Engineer: The target is the MbtH-like domain-containing protein from Burkholderia stabilis.

Target sequence: MTSIFESDGQRFDVVVNEEKQYSIWPERWDVPVGWRTTGVSGQRADCLRHIESVWIDLRPASLIRKMNGHATL

Starting minibinder: SSLEQAADILATMLTLAFPKYMAEIVDAAGSDDEVLRGVKRFLERQGESLKHALREFEELIASPEGRRALAREFREKVAARKAQ

Structure prediction before any mutation:
Amino acid sequence: MTSIFESDGQRFDVVVNEEKQYSIWPERWDVPVGWRTTGVSGQRADCLRHIESVWIDLRPASLIRKMNGHATL
Amino acid sequence: SSLEQAADILATMLTLAFPKYMAEIVDAAGSDDEVLRGVKRFLERQGESLKHALREFEELIASPEGRRALAREFREKVAARKAQ
Repeated sequence: MTSIFESDGQRFDVVVNEEKQYSIWPERWDVPVGWRTTGVSGQRADCLRHIESVWIDLRPASLIRKMNGHATL
Repeated sequence: SSLEQAADILATMLTLAFPKYMAEIVDAAGSDDEVLRGVKRFLERQGESLKHALREFEELIASPEGRRALAREFREKVAARKAQ
């Protein structure tokens, strides 16, 4: 009985959706519908560090666009 | 422990990927069991795309220690996200 998460060597992909939200995903798992790999992969800590460096605004991209004044059109 | 590590990873993945759903589940729950039932129901409704996550979830909750660790991690991840 072996969980892949009990190994210190488990590799992850950094994945992103169309709303510019990010997560980690086990490298060998199919990526969920609506998500795609970014090309960044590695150990859990490295992937989380990458996410912290690129995902500054946690709001969905569509909400940010609405709040930036597109309502005038 | 390795069980706590697995709980941390699974809760991280799901809270980052589905923050609104995880927050709603955690906010509505009054016990570990209610958190876990809510997450399980969510995973089941996602079907094939989250089948591996559901399998890891079920392995973790097979023991009382896993249940407590996973419920704690979901609460902590949701709380941490709200603080941002």

All structures and effects on binding described here are computed predictions, not laboratory measurements.

What happens on changing the binder's alanine 6 to isoleucine and methionine 13 to phenylalanine?

Analyst: That mutant ranks far worse than the starting design, which remains the baseline. Both original residues lie in binder helix 1 against target Phe5, and Met13 also touches target Ile24, Trp25, Pro26 and Trp29. The bulkier pair may not fit, but the mutant cannot be placed reliably, and neither change can be blamed alone.

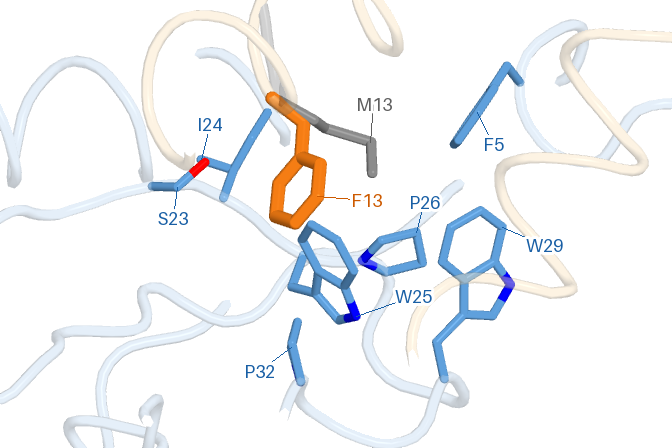
Methionine 13 to phenylalanine, overlaid on the earlier pose near target Phe5, Trp25 and Trp29, with the old side chain gray, the new one orange and target residues blue. The close-ups each come from a single predicted structure, whose polar contacts are dashed; only those that persist from model to model count as bonds in the text.

Engineer: What about methionine 13 to glycine with glutamate 56 to tyrosine?

Analyst: Predicted affinity decreases sharply, again with no trustworthy placement. Glycine removes the side chain that fills the target's hydrophobic patch. Tyrosine replaces a helix 4 glutamate that hydrogen-bonds to target Ser3 and rests against Phe5 and Trp29. Either loss could matter.

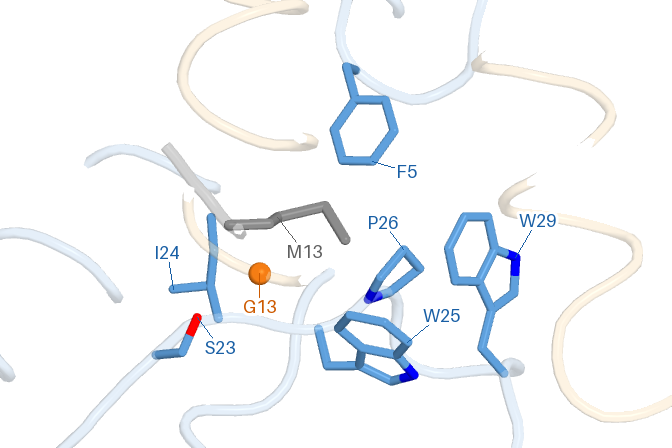
Methionine 13 to glycine, beside target Phe5, Ile24, Trp25 and Trp29.

Engineer: And threonine 15 to valine with histidine 52 to glutamine?

Analyst: This pair scores above the baseline and is carried forward. Binder position 15 has no consistent target contact in either form. In helix 4, Gln52 keeps histidine's contact with target Trp29 and adds a hydrogen bond to the target's Asp30 backbone, while binder Glu59 now reaches target Met1. The new bond is a plausible contributor, though the two changes are not separated.

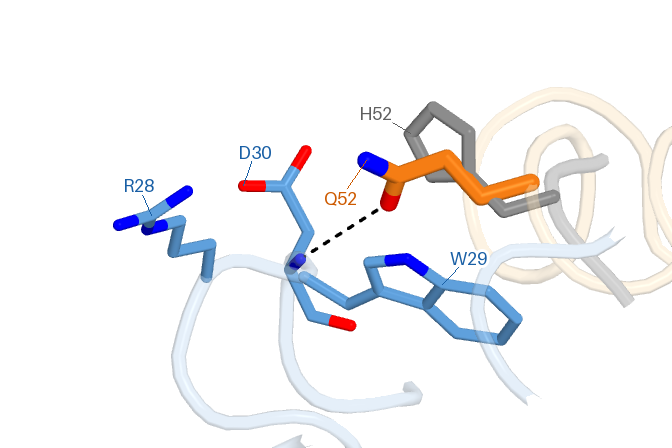
Histidine 52 to glutamine, near target Arg28, Trp29 and Asp30.

Engineer: How does glutamate 48 to proline fare?

Analyst: It ranks about the same, and the baseline keeps glutamate. Neither residue at this helix 4 position steadily touches the target. Binder Thr12 picks up a contact with target Ile24, without evident benefit.

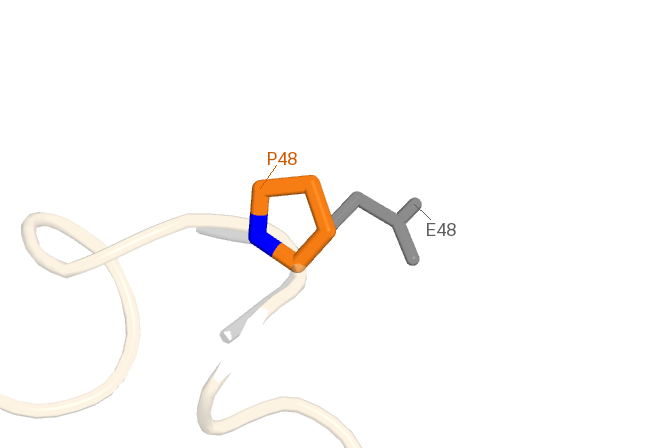
Glutamate 48 to proline, with no target residue near enough to show.

Engineer: What does glutamate 59 to threonine do?

Analyst: The mutant is predicted to bind more tightly and becomes the baseline. Glutamate touches only target Met1, whereas threonine lies against Met1, Thr2 and Ser3. Binder Leu60 also gains contact with target Ser3, Ala6 with target Glu6, and Thr12 with target Ile24. A short, uncharged side chain may let helix 4 settle against the target's N-terminus.

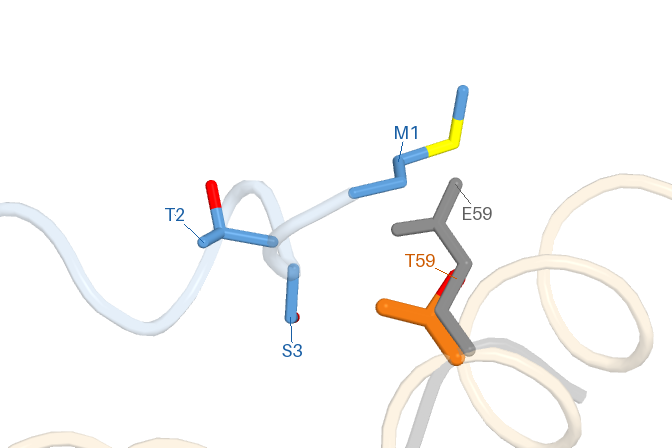
Glutamate 59 to threonine, beside target Met1, Thr2 and Ser3.

Engineer: And glutamine 5 to arginine?

Analyst: It scores far below the baseline. The helix 1 glutamine hydrogen-bonds to the backbone of target Phe5, while arginine bonds to that of Glu6 instead. The longer, charged side chain may be unable to reproduce a bond that helps position the helix.

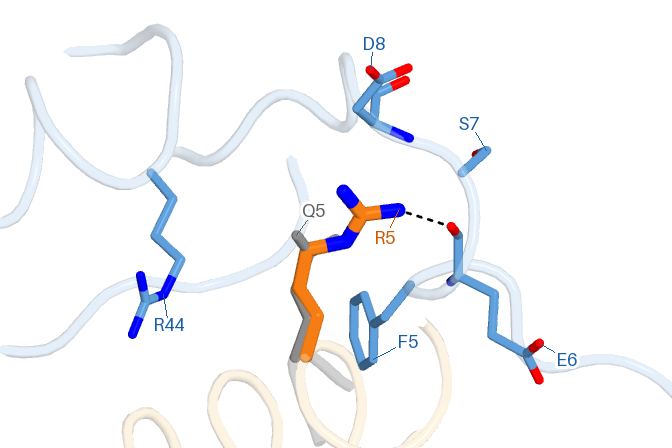
Glutamine 5 to arginine, near target Phe5, Glu6, Asp8 and Arg44.

Engineer: What about threonine 59 to arginine?

Analyst: That is predicted to impair binding, so threonine stays. Arginine only grazes target Met1 and Thr2, and the contacts of binder Ala6 with target Glu6 and binder Leu60 with target Ser3 disappear. Long side chains of both charges trail threonine, suggesting that compact shape matters here.

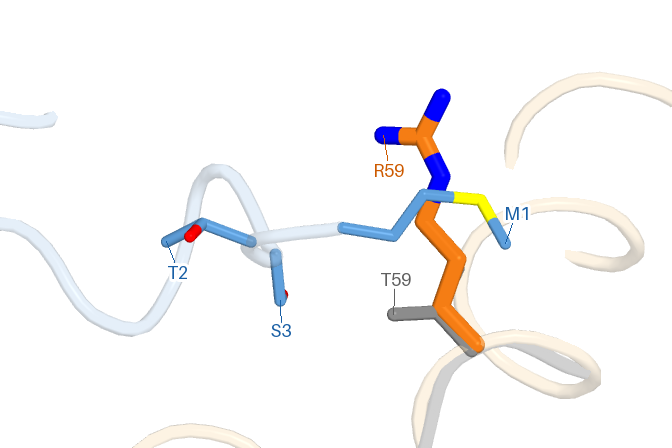
Threonine 59 to arginine, beside target Met1, Thr2 and Ser3.

Engineer: How does leucine 14 to tryptophan compare?

Analyst: It ranks far worse. Tryptophan makes fuller contact with target Trp25, which leucine only brushes, and binder Gln5 gains a hydrogen bond to target Asp8. However, binder Leu10 loses target Phe5 and binder Thr12 loses target Ile24. The large ring may win its own contact by displacing helix 1.

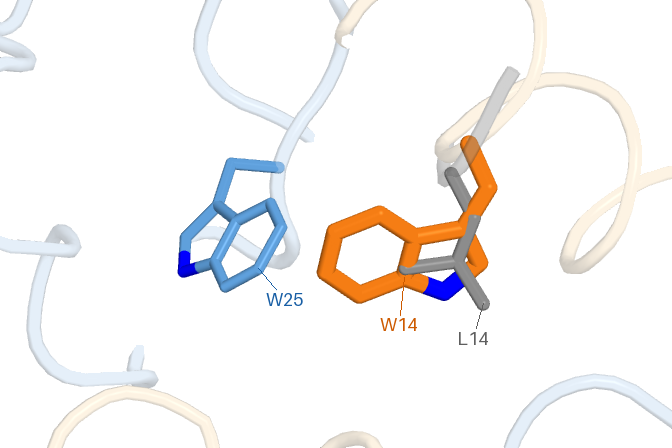
Leucine 14 to tryptophan, next to target Trp25.

Engineer: And isoleucine 9 to alanine?

Analyst: The mutant is predicted to bind much more weakly. From helix 1, isoleucine reaches target Phe5, Phe12 and Arg44, but alanine falls short of Phe12. Binder Gln5 also loses its bond to the target backbone, and binder Thr12 its contact with target Ile24. The branched hydrocarbon probably fills a space that a methyl group cannot.

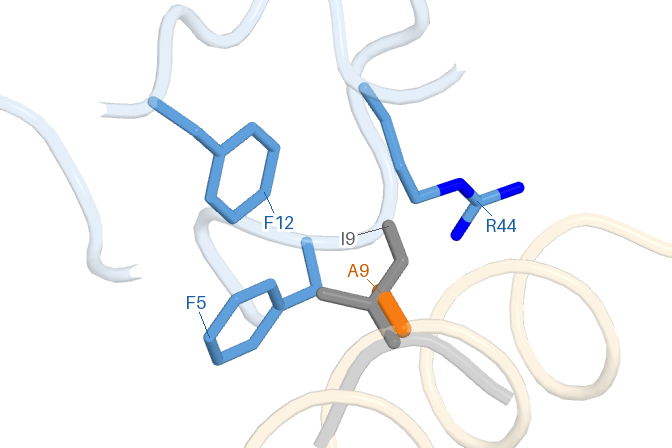
Isoleucine 9 to alanine, among target Phe5, Phe12 and Arg44.

Engineer: What comes of serine 2 to aspartate with glutamine 84 to methionine?

Analyst: Predicted affinity decreases. At the start of helix 1, serine hydrogen-bonds to target Glu6, whereas aspartate puts a negative charge beside that carboxylate. The binder's terminal residue 84 touches target Leu58 either way. Repulsion is a likely explanation, although the pair leaves it unproven.

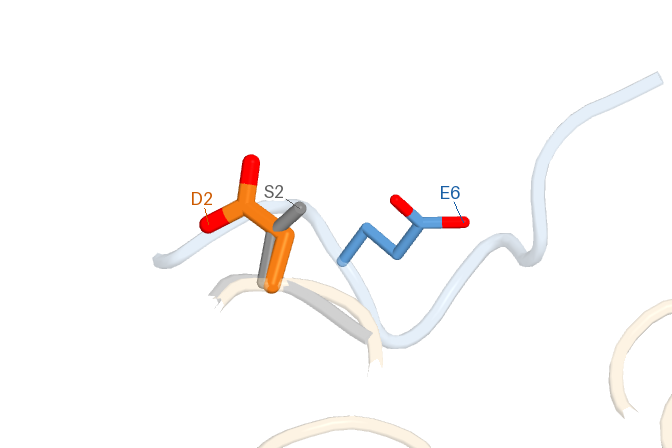
Serine 2 to aspartate, next to target Glu6.

Engineer: What about leucine 10 to tyrosine with leucine 50 to lysine?

Analyst: Together they score far below the baseline. Binder position 10 still meets target Phe5, and position 50 still meets target Trp25 and Pro32. Yet binder Gln5 loses its backbone partner and binder Thr12 leaves target Ile24. Extra bulk in helix 1, or a charge against a nonpolar surface, could be responsible.

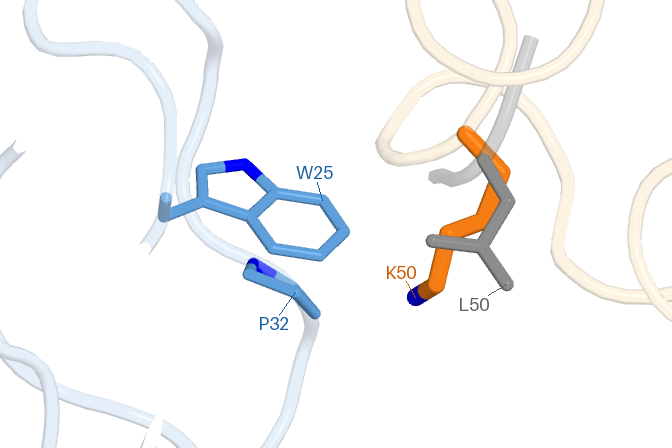
Leucine 50 to lysine, beside target Trp25 and Pro32.

Engineer: And serine 2 to lysine with phenylalanine 18 to methionine?

Analyst: This mutant ranks worse. Lysine trades the hydrogen bond to target Glu6 for a salt bridge with target Asp8. In the loop after helix 1, methionine loses phenylalanine's faint contact with target Pro32. Binder Ala6 and Thr12 also part from target Glu6 and Ile24, respectively. The salt bridge apparently does not offset the combined losses.

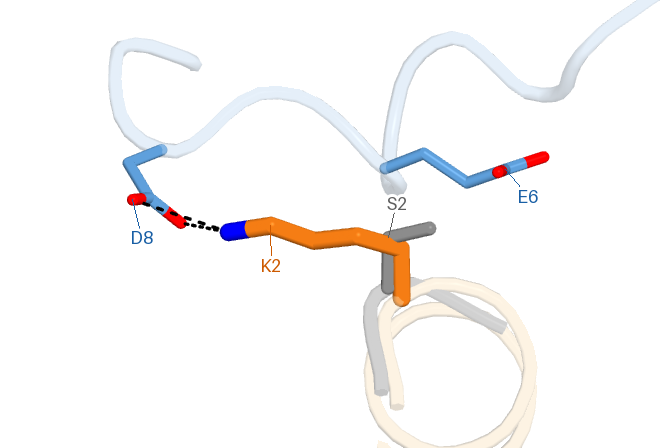
Serine 2 to lysine, near target Glu6 and Asp8.

Engineer: How does arginine 81 to methionine fare?

Analyst: It is predicted to impair binding severely. The helix 5 arginine only skims target Gln21, Trp55 and Leu58, methionine has no lasting contact, and binder Leu50 loses target Pro32. These small differences do not explain so large an effect.

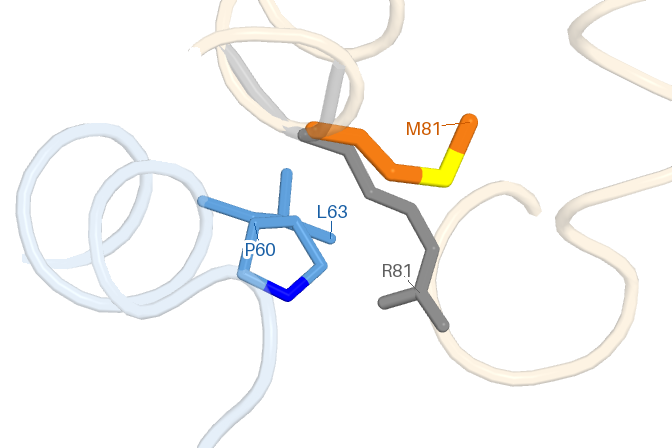
Arginine 81 to methionine, with the earlier binder overlaid on the new pose near target Pro60 and Leu63.

Engineer: What about serine 2 to glycine with leucine 60 to tyrosine?

Analyst: Predicted affinity decreases greatly. Glycine gives up the hydrogen bond to target Glu6, and binder Ala6 loses that residue too. Tyrosine adds a hydrogen bond to target Ser3, but binder Glu56 loses its bond to the target's Ile4 backbone, and binder Thr59 loses target Thr2. A looser helix 1 or a crowded helix 4 could each contribute.

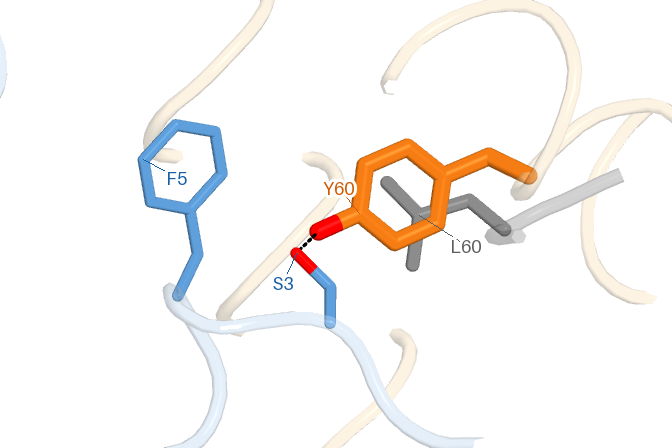
Leucine 60 to tyrosine, beside target Ser3 and Phe5.

Engineer: And methionine 13 to leucine?

Analyst: It scores below the baseline. Leucine preserves most of methionine's contacts but misses target Trp29, and binder Ala6 loses target Glu6. Methionine's longer, flexible chain seems better suited to spanning this patch, which is also consistent with the paired phenylalanine and glycine mutants.

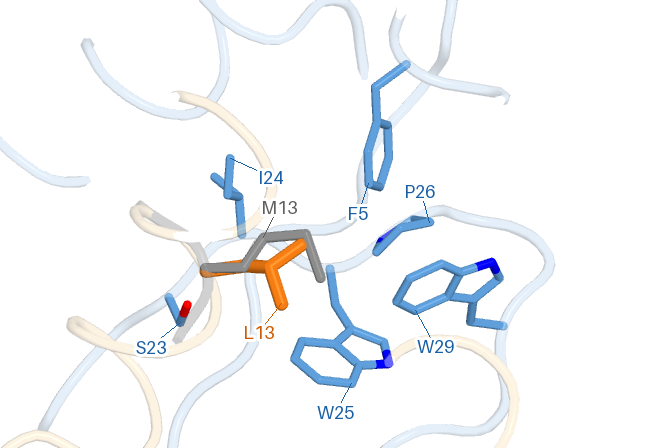
Methionine 13 to leucine, among target Phe5, Ile24, Trp25, Pro26 and Trp29.

Engineer: What does alanine 17 to threonine do?

Analyst: It is predicted to improve binding and joins the baseline. At the end of helix 1, alanine touches only target Trp35. Threonine keeps that contact, adds target Trp25, and hydrogen-bonds to target Ser23 through both side chain and backbone. Its methyl and hydroxyl groups appear to suit this mixed surface. Meanwhile binder Leu50 loses target Pro32 and binder Gln52 loses its bond to target Asp30, so neither contact seems essential.

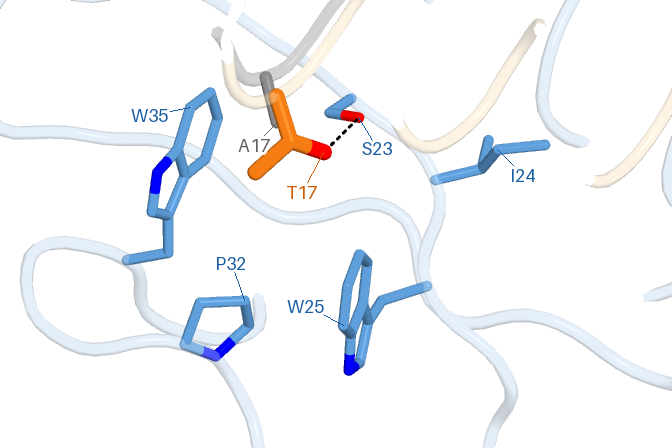
Alanine 17 to threonine, near target Ser23, Trp25 and Trp35.

Engineer: How about alanine 6 to valine?

Analyst: The mutant is predicted to bind more weakly. Valine adds target Ser3 to alanine's partners, Phe5 and Glu6. Binder Leu3, Thr12 and Leu50 gain contacts too, but binder Ser2 loses its hydrogen bond to target Glu6, Leu3 leaves that glutamate, and Leu10 leaves target Phe5. The branched side chain may nudge helix 1 out of a close fit.

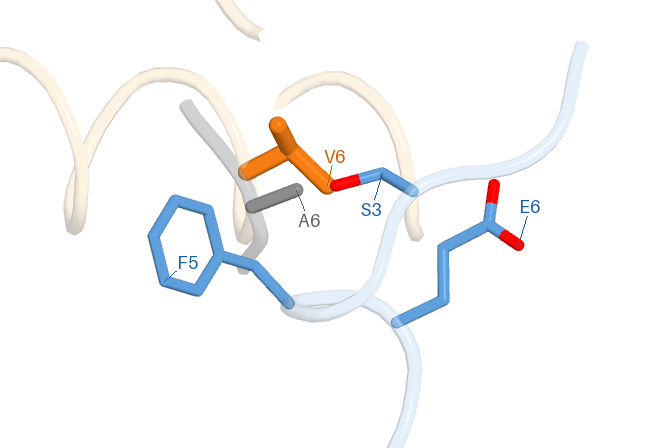
Alanine 6 to valine, beside target Ser3, Phe5 and Glu6.

Engineer: And alanine 6 to serine?

Analyst: That ranks far worse. Serine hydrogen-bonds to target Ser3 but no longer nestles against Phe5 and Glu6. Binder Ser2 loses its bond to target Glu6, Leu3 its contact there, and Thr17 its backbone bond to target Ser23. Taken with valine, this suggests a site suited to something both small and nonpolar.

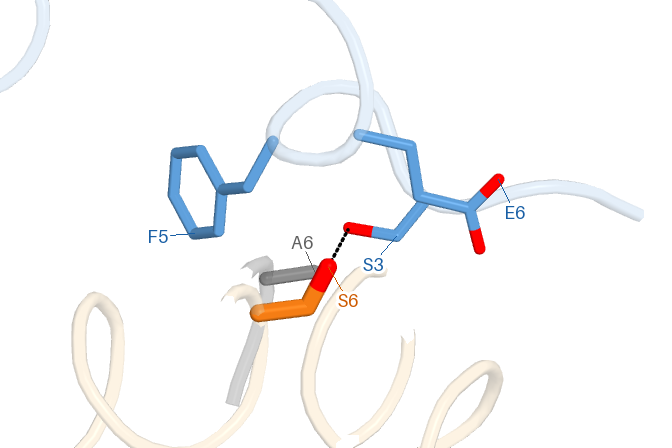
Alanine 6 to serine, beside target Ser3, Phe5 and Glu6.

Engineer: Which design ranks best overall?

Analyst: The one combining threonine 15 to valine, histidine 52 to glutamine, glutamate 59 to threonine and alanine 17 to threonine. It ranks far better than the start, and its interface is predicted with confidence.

Final sequence: SSLEQAADILATMLVLTFPKYMAEIVDAAGSDDEVLRGVKRFLERQGESLKQALREFETLIASPEGRRALAREFREKVAARKAQ

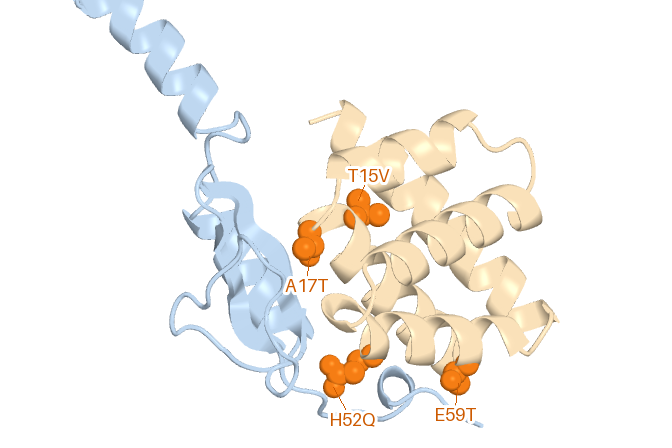
The whole final complex, with the target pale blue, the binder pale orange and side chains that differ from the start as orange spheres.

Engineer: What does this target want from a binder?

Analyst: The predictions favor a closely fitted, nonpolar face on helix 1. That means small Ala6 and aliphatic Leu10 against target Phe5, Ile9 reaching target Phe12, and flexible Met13 spanning target Phe5, Ile24, Trp25, Pro26 and Trp29. Polar binder residues border that face: Ser2 bonds to target Glu6, Gln5 to the target's Phe5 backbone, and Thr17 to target Ser23, while Asp8 pairs with target Arg44.

On helix 4, they favor compact Thr59 against the target's N-terminus. Glu56 bonds to target Ser3 and Ile4, Gln52 meets target Trp29, and Leu50 meets target Trp25, though none of these three is changed in isolation. Binder Arg81 is preferred over methionine for reasons the contacts leave unclear.

The predictions disfavor added bulk at binder positions 6 and 14, a hydroxyl at 6, shorter side chains at 9 and 13, and long charged ones at 5 and 59. A new contact is often a poor trade when it unsettles the packing of helix 1 around target Phe5.